Designing a minibinder against ATP synthase subunit delta

The target is ATP synthase subunit delta from an Armatimonadota bacterium, possibly just one domain of it: MDPQAAVRYARALLAAAQSSNSVTEAADDLEAIKVILDNRPELRKLLESPRVSRDRKRELIDKLFADRARPVTLKLLRLLVEKRREAELPLVHREFVRLKEESENKLRVHITSAVELKREELDALITKLSSQTGKTILPEVSVDASLIGGIAVRFGDSVIDGSISGALRRLRERLVIEVLKQA

The starting binder has 73 residues: SDDEKPDWLELMKRVNNILDKHDDDLEDEDIKELKRLLKEFDELFGTGKATRKQRRKIYKKIKKVVEKIEARQ

Here is the predicted structure of the unmutated complex.
Amino acid sequence: MDPQAAVRYARALLAAAQSSNSVTEAADDLEAIKVILDNRPELRKLLESPRVSRDRKRELIDKLFADRARPVTLKLLRLLVEKRREAELPLVHREFVRLKEESENKLRVHITSAVELKREELDALITKLSSQTGKTILPEVSVDASLIGGIAVRFGDSVIDGSISGALRRLRERLVIEVLKQA
Amino acid sequence: SDDEKPDWLELMKRVNNILDKHDDDLEDEDIKELKRLLKEFDELFGTGKATRKQRRKIYKKIKKVVEKIEARQ
Repeated sequence: MDPQAAVRYARALLAAAQSSNSVTEAADDLEAIKVILDNRPELRKLLESPRVSRDRKRELIDKLFADRARPVTLKLLRLLVEKRREAELPLVHREFVRLKEESENKLRVHITSAVELKREELDALITKLSSQTGKTILPEVSVDASLIGGIAVRFGDSVIDGSISGALRRLRERLVIEVLKQA
Repeated sequence: SDDEKPDWLELMKRVNNILDKHDDDLEDEDIKELKRLLKEFDELFGTGKATRKQRRKIYKKIKKVVEKIEARQ
């Protein structure tokens, strides 16, 4: 599977959906398709099989999705069938969501702490991260009792710029101080 | 409304066809330009603030290079 091709299809889908003001609907469509195929593995198998003709795959797409999905989403599905790249649909979906979140100035953040954060502590962390990054924070929270230092914050992207790294260092220091004062 | 509307999915299908054939041709100047334009496209759309004029401009630039490469096939 060529991840660069899937990324290019995802970017094209986002560009097309922005032009038709249907970005939310396209994201909803892709999620609904994923759920259907996850729950119906025989349909995923038919869609991905090289032994099934393109005509039969197009008929399947039409039967399942033509009256439910936006035209831009259907065009993507039909294009993947035409190119025999149906197996790339999950990667295209994942990249589309990532790109959509970026275009909406959103940042997915993994927050791991040694003990469960109180709601007030989590909200304060989210507010500080949002202030420091200028982005809307989409938090994913977990607890790992083995964590040294009390809290670790990781962005879902592979690279964090230096201003973000500095903000995380300052925030970690402030959380430790607040805990000591409350004690 | 009656302006030529970008067809991003069709254009990117053509881009992927070209790159499937030419991805290992590091010295082809048209392929280099296509990749540069794709990076510009990524940056432009990644901000979420691209105007319609900016989107149409980058679309036309990519389409022109794609047509040039296809013509010499």

The site is mostly helical. It includes the target's small Ala5, Ala12 and Ala15, its larger Tyr9, Leu13, Leu14, Leu76 and Leu79, and its charged Arg8, Arg11, Lys75, Lys83, Arg85 and Glu102. The starting binder meets it mainly with helices 1 and 2.

All structures here are predicted, and the verdicts on binding come from scoring their interfaces, with nothing measured. Each step changes the template, meaning the best design so far, and is compared with it. Changes always name binder residues.

Step 1. What does Met12→Phe do in helix 1? Result: Computed binding goes down sharply. Met12 packs against the target's Ala12, whereas the variant has no reliable pose. A rigid ring may not fit where a flexible chain does. The template stays.

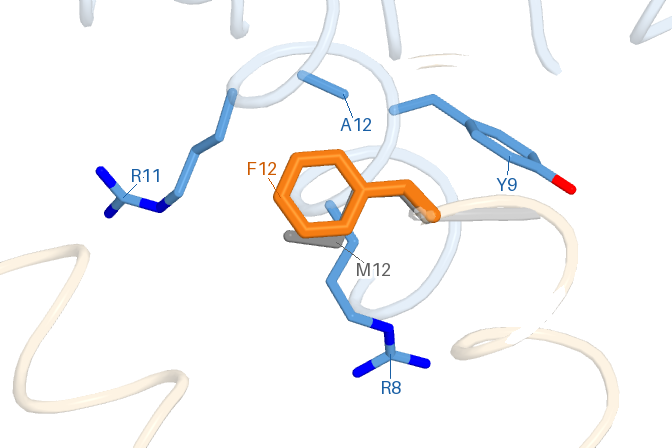
Met12→Phe overlaid on the template's pose near target Arg8, Tyr9 and Ala12, with the old side chain gray, the new one orange and target residues blue. Each close-up shows one of several predicted models, with close polar atoms joined by dashes; the discussion ignores those that don't recur across predictions.

Step 2. How does Asn16→Gln fare in the same helix? Result: It is predicted to impair binding severely. Asn16 hydrogen-bonds to the target's Arg8 and Ala5 backbone and rests against Tyr9. Gln keeps the amide but adds a carbon, and the complex can no longer be modelled confidently, so reach probably matters. The change is dropped.

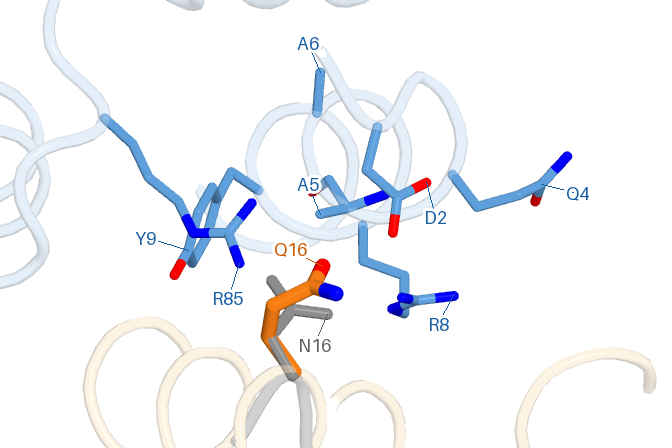
Asn16→Gln overlaid on the template's pose near target Ala5, Arg8 and Tyr9.

Step 3. What follows from Leu9→Glu with Lys13→Glu? Result: The pair is far inferior by the score and is discarded. Leu9 lies among the target's Ala12, Leu13, Lys75 and Leu76, while Lys13 touches Leu79 and Lys83 and pairs with Glu82. No dependable pose remains. Burying a charge at position 9 is a plausible cost, though neither change is isolated.

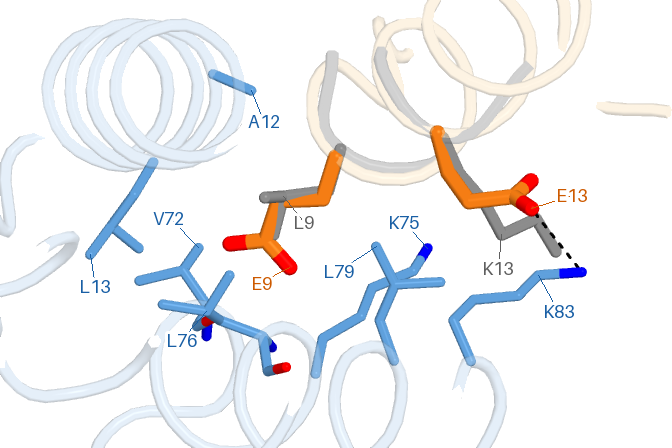
Leu9→Glu and Lys13→Glu beside target Leu13, Leu76, Leu79 and Lys83.

Step 4. What about Lys13→Glu, Phe41→Leu and Val66→Leu? Result: This variant is expected to be a much weaker binder. In the template, Phe41 in helix 2 covers the target's Arg11 and Ala15, and Val66 in helix 3 makes no lasting target contact. The variant's placement is uncertain, leaving the cause unresolved, and the template stands.

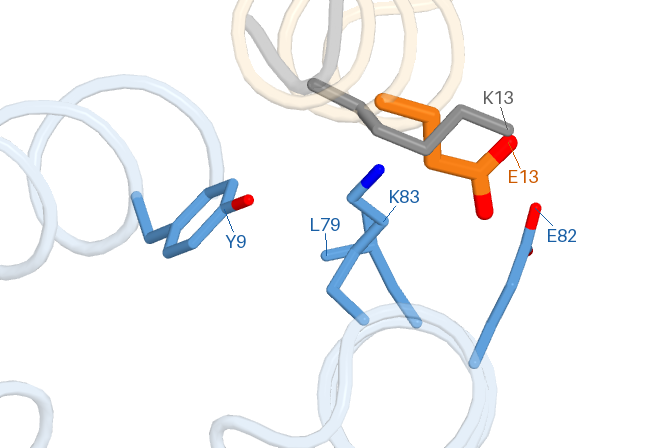
Lys13→Glu overlaid on the template's pose near target Leu79, Glu82 and Lys83.

Step 5. How do Lys5→Glu, Lys13→Glu and Leu19→Ile perform together? Result: Computed binding goes up, and this becomes the template. Glu13 trades the salt bridge to the target's Glu82 for one to Lys83 and adds packing on Tyr9. Ile19 meets target Arg8 as Leu did, and loop position 5 stays off the interface. Binder Asn16 and Asn17 lose their hydrogen bonds to the Ala5 backbone and Lys83, respectively. The new pairing may contribute, but credit cannot be divided. Glu13 is evidently tolerable, which casts suspicion on its companions in steps 3 and 4.

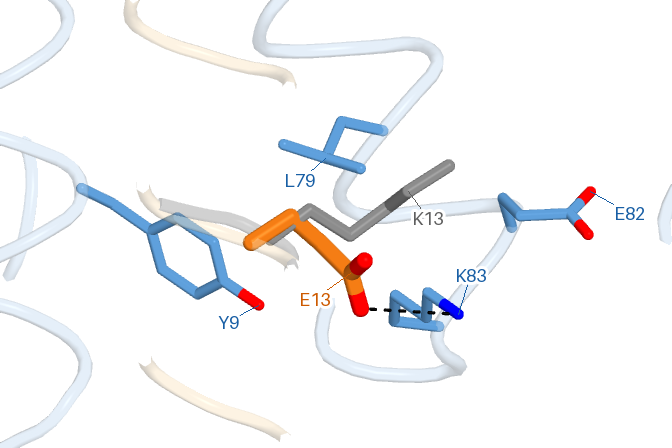
Lys13→Glu beside target Tyr9, Leu79, Glu82 and Lys83.

Step 6. What happens with Asn16→Ala, Phe45→Leu and Gly46→Ser? Result: The set is expected to hurt binding badly and is rejected. In helix 2, Leu45 adds the target's Arg11 to its Ala15 contact, and Ser46 settles against Glu102, which Gly only grazes. Ala16, however, gives up the packing on Ala5 and Arg8 and the hydrogen bond to Arg8. Given step 2, that loss is the likeliest cause.

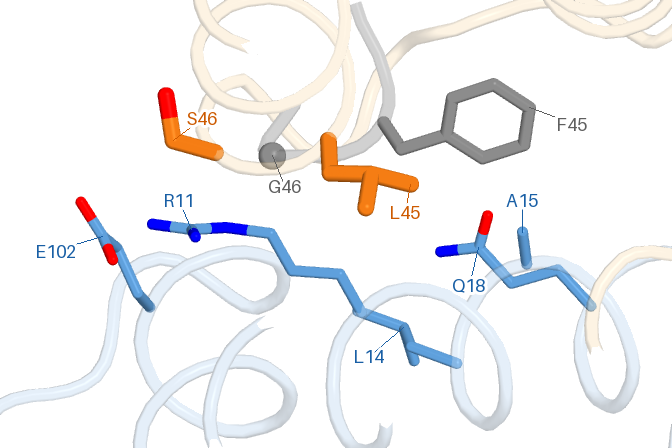
Phe45→Leu and Gly46→Ser beside target Arg11, Ala15 and Glu102.

Step 7. Where do Leu9→Val, Asp23→Thr and Phe45→Met lead? Result: The variant is inferior by the score, so the template stays. Val9 no longer reaches the target's Leu13 or Leu79, and Met45 adds Leu14 to its Ala15 contact. Loop position 23 has no persistent contact either way. Binder Met12 and Arg55 gain packing on Arg8 and Gln18, but an underfilled hydrophobic patch at position 9 may outweigh these gains.

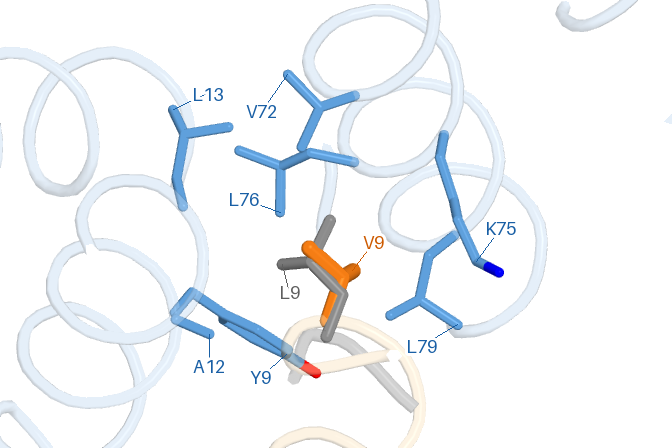
Leu9→Val beside target Ala12, Leu13, Leu76 and Leu79.

Step 8. What does Phe45→Leu do alone? Result: It is predicted to improve binding and is carried forward. Phe packs only on the target's Ala15, while Leu touches Arg11, Leu14 and Ala15. Binder Met12 gains contact with Arg8, and Arg55 in helix 3 meets Gln18 and hydrogen-bonds to Ser19. The smaller side chain may let the surfaces fit more closely, and it is unlikely to explain the drop in step 6.

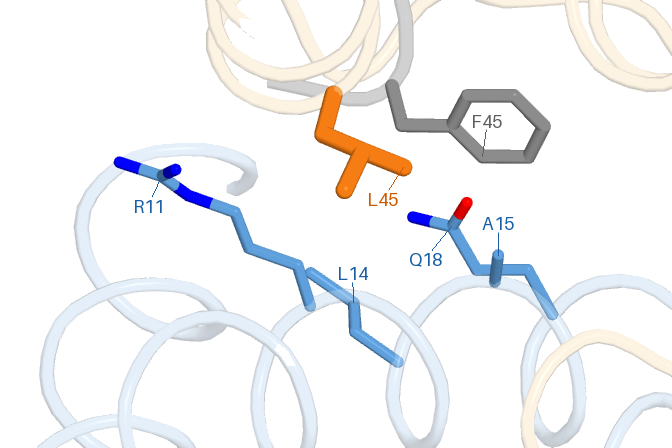
Phe45→Leu beside target Arg11, Leu14, Ala15 and Gln18.

Step 9. What comes of Met12→Phe, Asn16→Gly and Phe41→Leu? Result: Computed binding falls steeply, and none is kept. The original residues contact the target's Ala5, Arg8, Arg11, Ala12 and Ala15, but the variant finds no trustworthy pose. Phe12 could suffice, judging by step 1, and Gly16 also removes a hydrogen-bonding side chain and may loosen the helix.

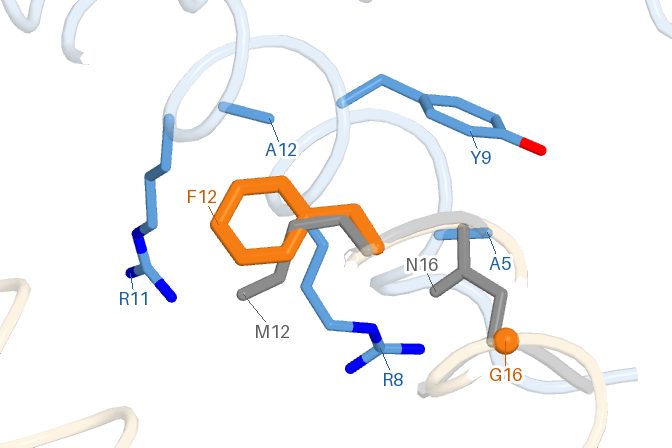
Met12→Phe and Asn16→Gly overlaid on the template's pose near target Ala5, Arg8 and Ala12.

Step 10. What is the effect of Asp7→Ala with Gly46→Ala? Result: Predicted binding is about unchanged, and the template stays. Loop residue 7 loses its salt bridge to the target's Lys75, binder Leu9 loses Leu79, and Ala46 gains packing on Glu102. Either these contacts matter little or their effects cancel.

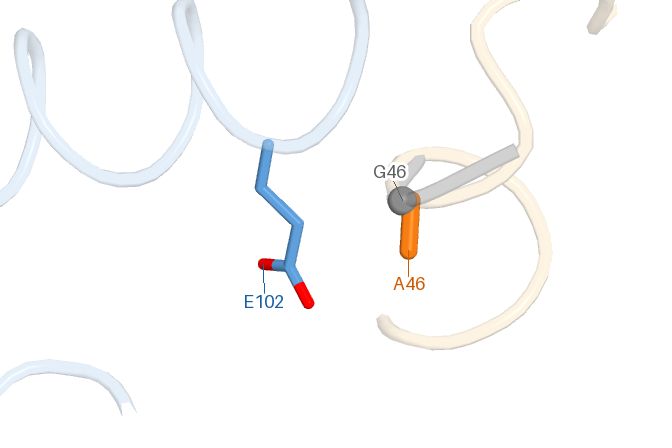
Gly46→Ala beside target Glu102.

Step 11. How do Glu13→Ala and Gly46→Arg fare? Result: The pair is superior by the score and enters the template. Ala13 still packs on the target's Tyr9 and Leu79, without the hydrogen bond to Tyr9 or the salt bridge to Lys83. Arg46 packs and forms a salt bridge with Glu102, despite the like charge of target Arg11 nearby. That bridge and alanine's preference for helices could both help. Position 13 apparently needs no charge.

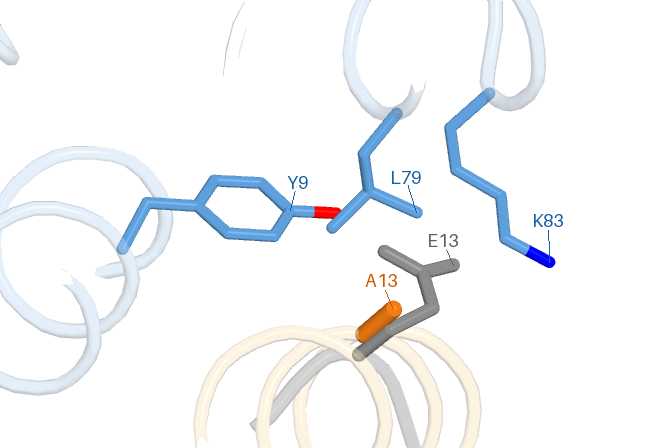
Glu13→Ala beside target Tyr9, Leu79 and Lys83.

Step 12. What does Met12→Lys do? Result: A much weaker binder is expected, so Met stays. Met12 lies against the target's Arg8 and Ala12, and with Lys the docking becomes unreliable. Lys is similarly flexible, but probably brings positive charge into a sheltered spot beside Arg8. With step 1, this suggests a need for a slender, uncharged side chain.

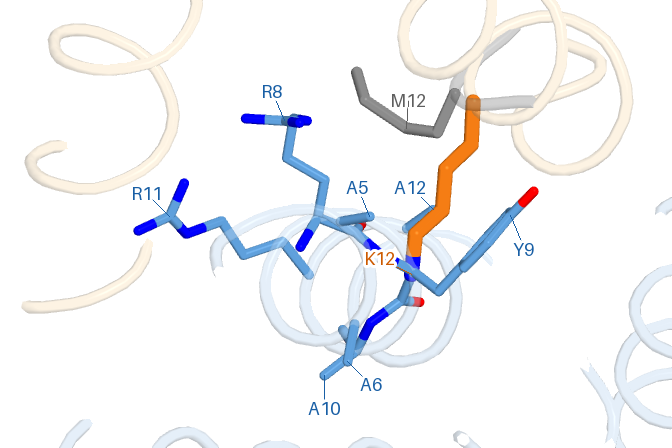
Met12→Lys overlaid on the template's pose near target Arg8, Arg11 and Ala12.

Step 13. What about Asp7→Tyr, Ile19→Val and Arg46→Leu? Result: Computed binding goes down, and the set is dropped. Tyr7 has no stable contact to replace the bridge to target Lys75, while Val19 still meets Arg8. Leu46 packs on the target's Leu99 and Glu102 but cannot pair charges. Losing both salt bridges may explain the decline, although their shares are unknown.

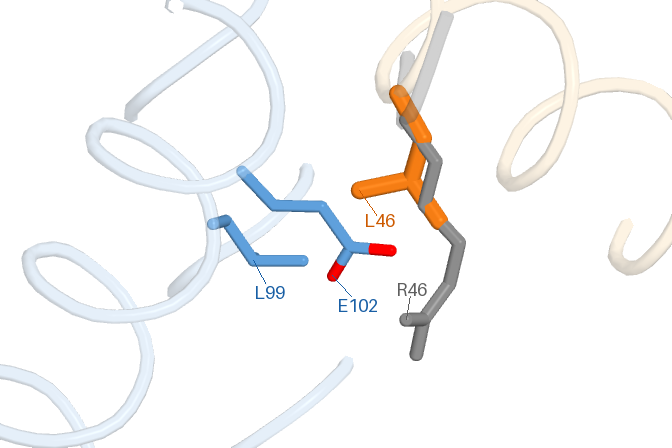
Arg46→Leu beside target Leu99 and Glu102.

Step 14. What happens with Phe41→Leu and Asp42→Asn? Result: The pair is predicted to impair binding and is not kept. Leu41 falls away from the target's Arg11 and Ala15. Asn42 still touches Arg11, with a hydrogen bond replacing the salt bridge. Binder Arg46 is no longer close to Arg11, but any relief from repulsion seems too small to compensate.

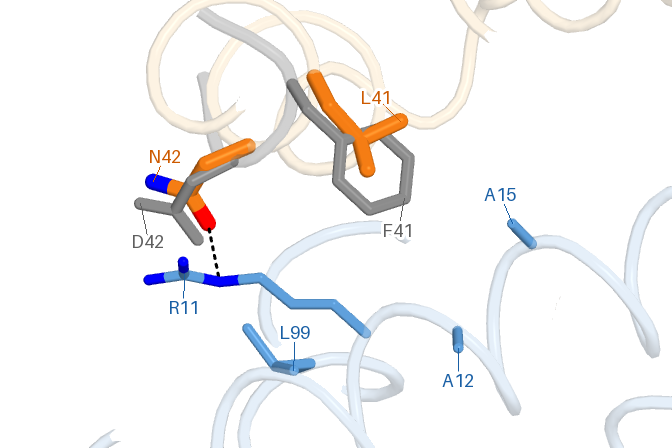
Phe41→Leu and Asp42→Asn beside target Arg11 and Ala15.

Step 15. How do Asp7→Asn and Phe41→Ile perform? Result: They are far inferior by the score, and the template holds. Asp7 pairs with the target's Lys75 and Phe41 spans Arg11 and Ala15, whereas the variant cannot be placed with confidence. Since step 10 tolerates losing Asp7, replacing the ring is the more probable cause.

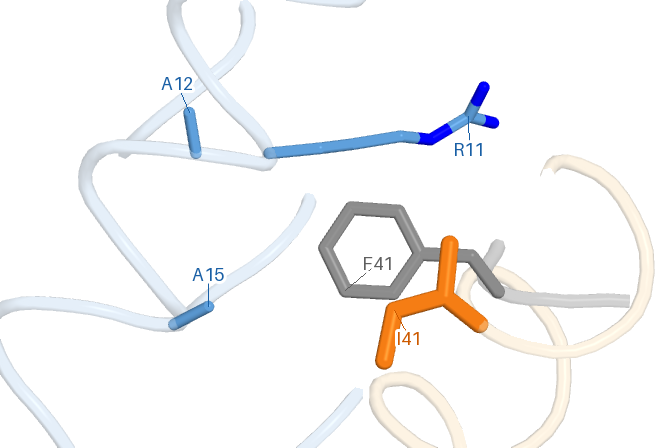
Phe41→Ile overlaid on the template's pose near target Arg11, Ala12 and Ala15.

Step 16. What follows from Asn16→His, Asp42→Leu and Gly48→Pro? Result: Together they are expected to hurt binding greatly and are discarded. In the template, Asn16 again bonds to both the target's Ala5 backbone and Arg8, Asp42 pairs with Arg11, and loop residue Gly48 brushes Ser103. No convincing pose emerges. A bulkier residue at 16, a lost charge or a stiffened loop could each contribute.

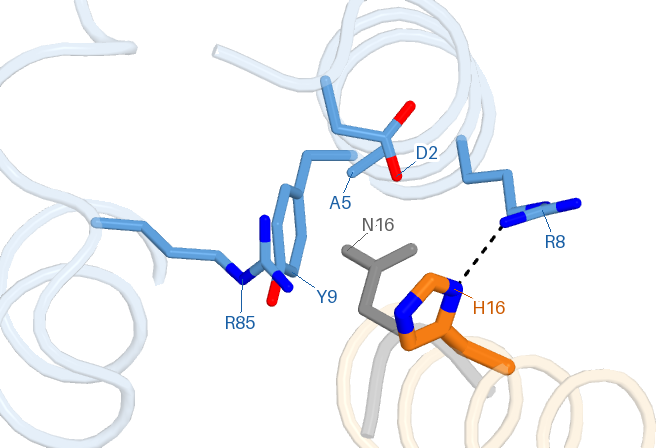
Asn16→His overlaid on the template's pose near target Ala5, Arg8 and Tyr9.

Step 17. What does Leu45→Ile do? Result: Computed binding stays about level, and Leu is retained. Ile keeps contact with the target's Leu14 but loses Arg11 and Ala15. The contacts do not explain why this costs so little.

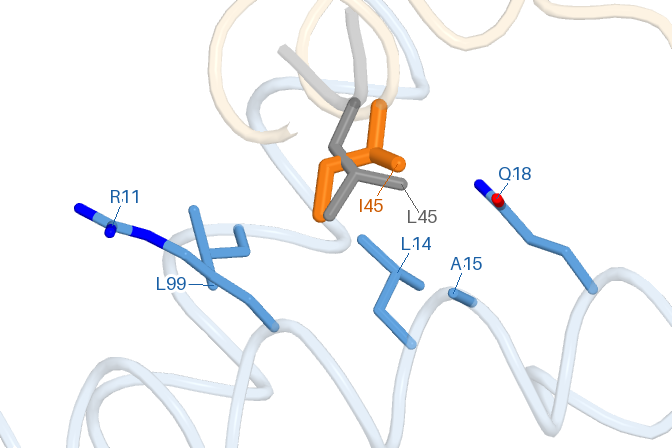
Leu45→Ile beside target Arg11, Leu14 and Ala15.

The best design overall comes from step 11: SDDEEPDWLELMARVNNIIDKHDDDLEDEDIKELKRLLKEFDELLRTGKATRKQRRKIYKKIKKVVEKIEARQ

It differs from the start by Lys5→Glu, Lys13→Ala, Leu19→Ile, Phe45→Leu and Gly46→Arg. It is far superior by the score, and its interface is predicted with confidence.

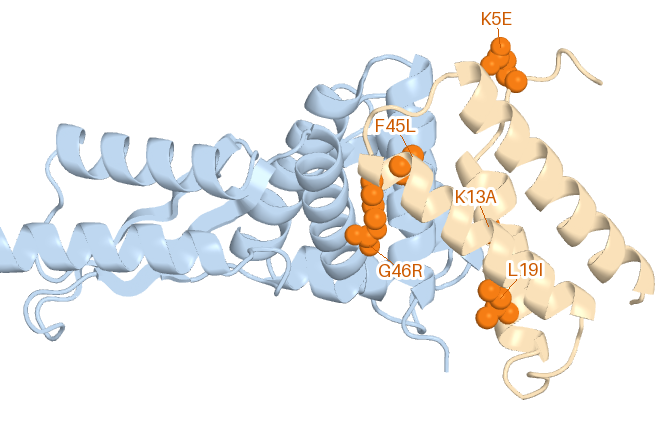
The final complex, with the target pale blue, the binder pale orange and side chains that differ from the start as orange spheres.

What does this target want? On binder helix 1, the predictions favor slender, uncharged Met12 against the target's Arg8 and Ala12, and a short amide, Asn16, bonding to Arg8 and the Ala5 backbone. Single changes support both. Combined changes also suggest a full-sized hydrophobic Leu9 for the target's leucine patch, while Ala suffices at 13. Binder Trp8 on target Ala12 and Ala15, and Asp20 paired with Arg85, persist but are untested.

On helix 2, the predictions favor a medium aliphatic residue, Leu or Ile, at 45 beside target Leu14. Less directly, they favor aromatic Phe41 over Arg11 and Ala15, acidic Asp42 for Arg11, and basic Arg46 for Glu102. They argue against a ring or positive charge at 12 and any tested replacement of Asn16, and more tentatively against shrinking or charging Leu9 or exchanging Phe41 for Leu or Ile.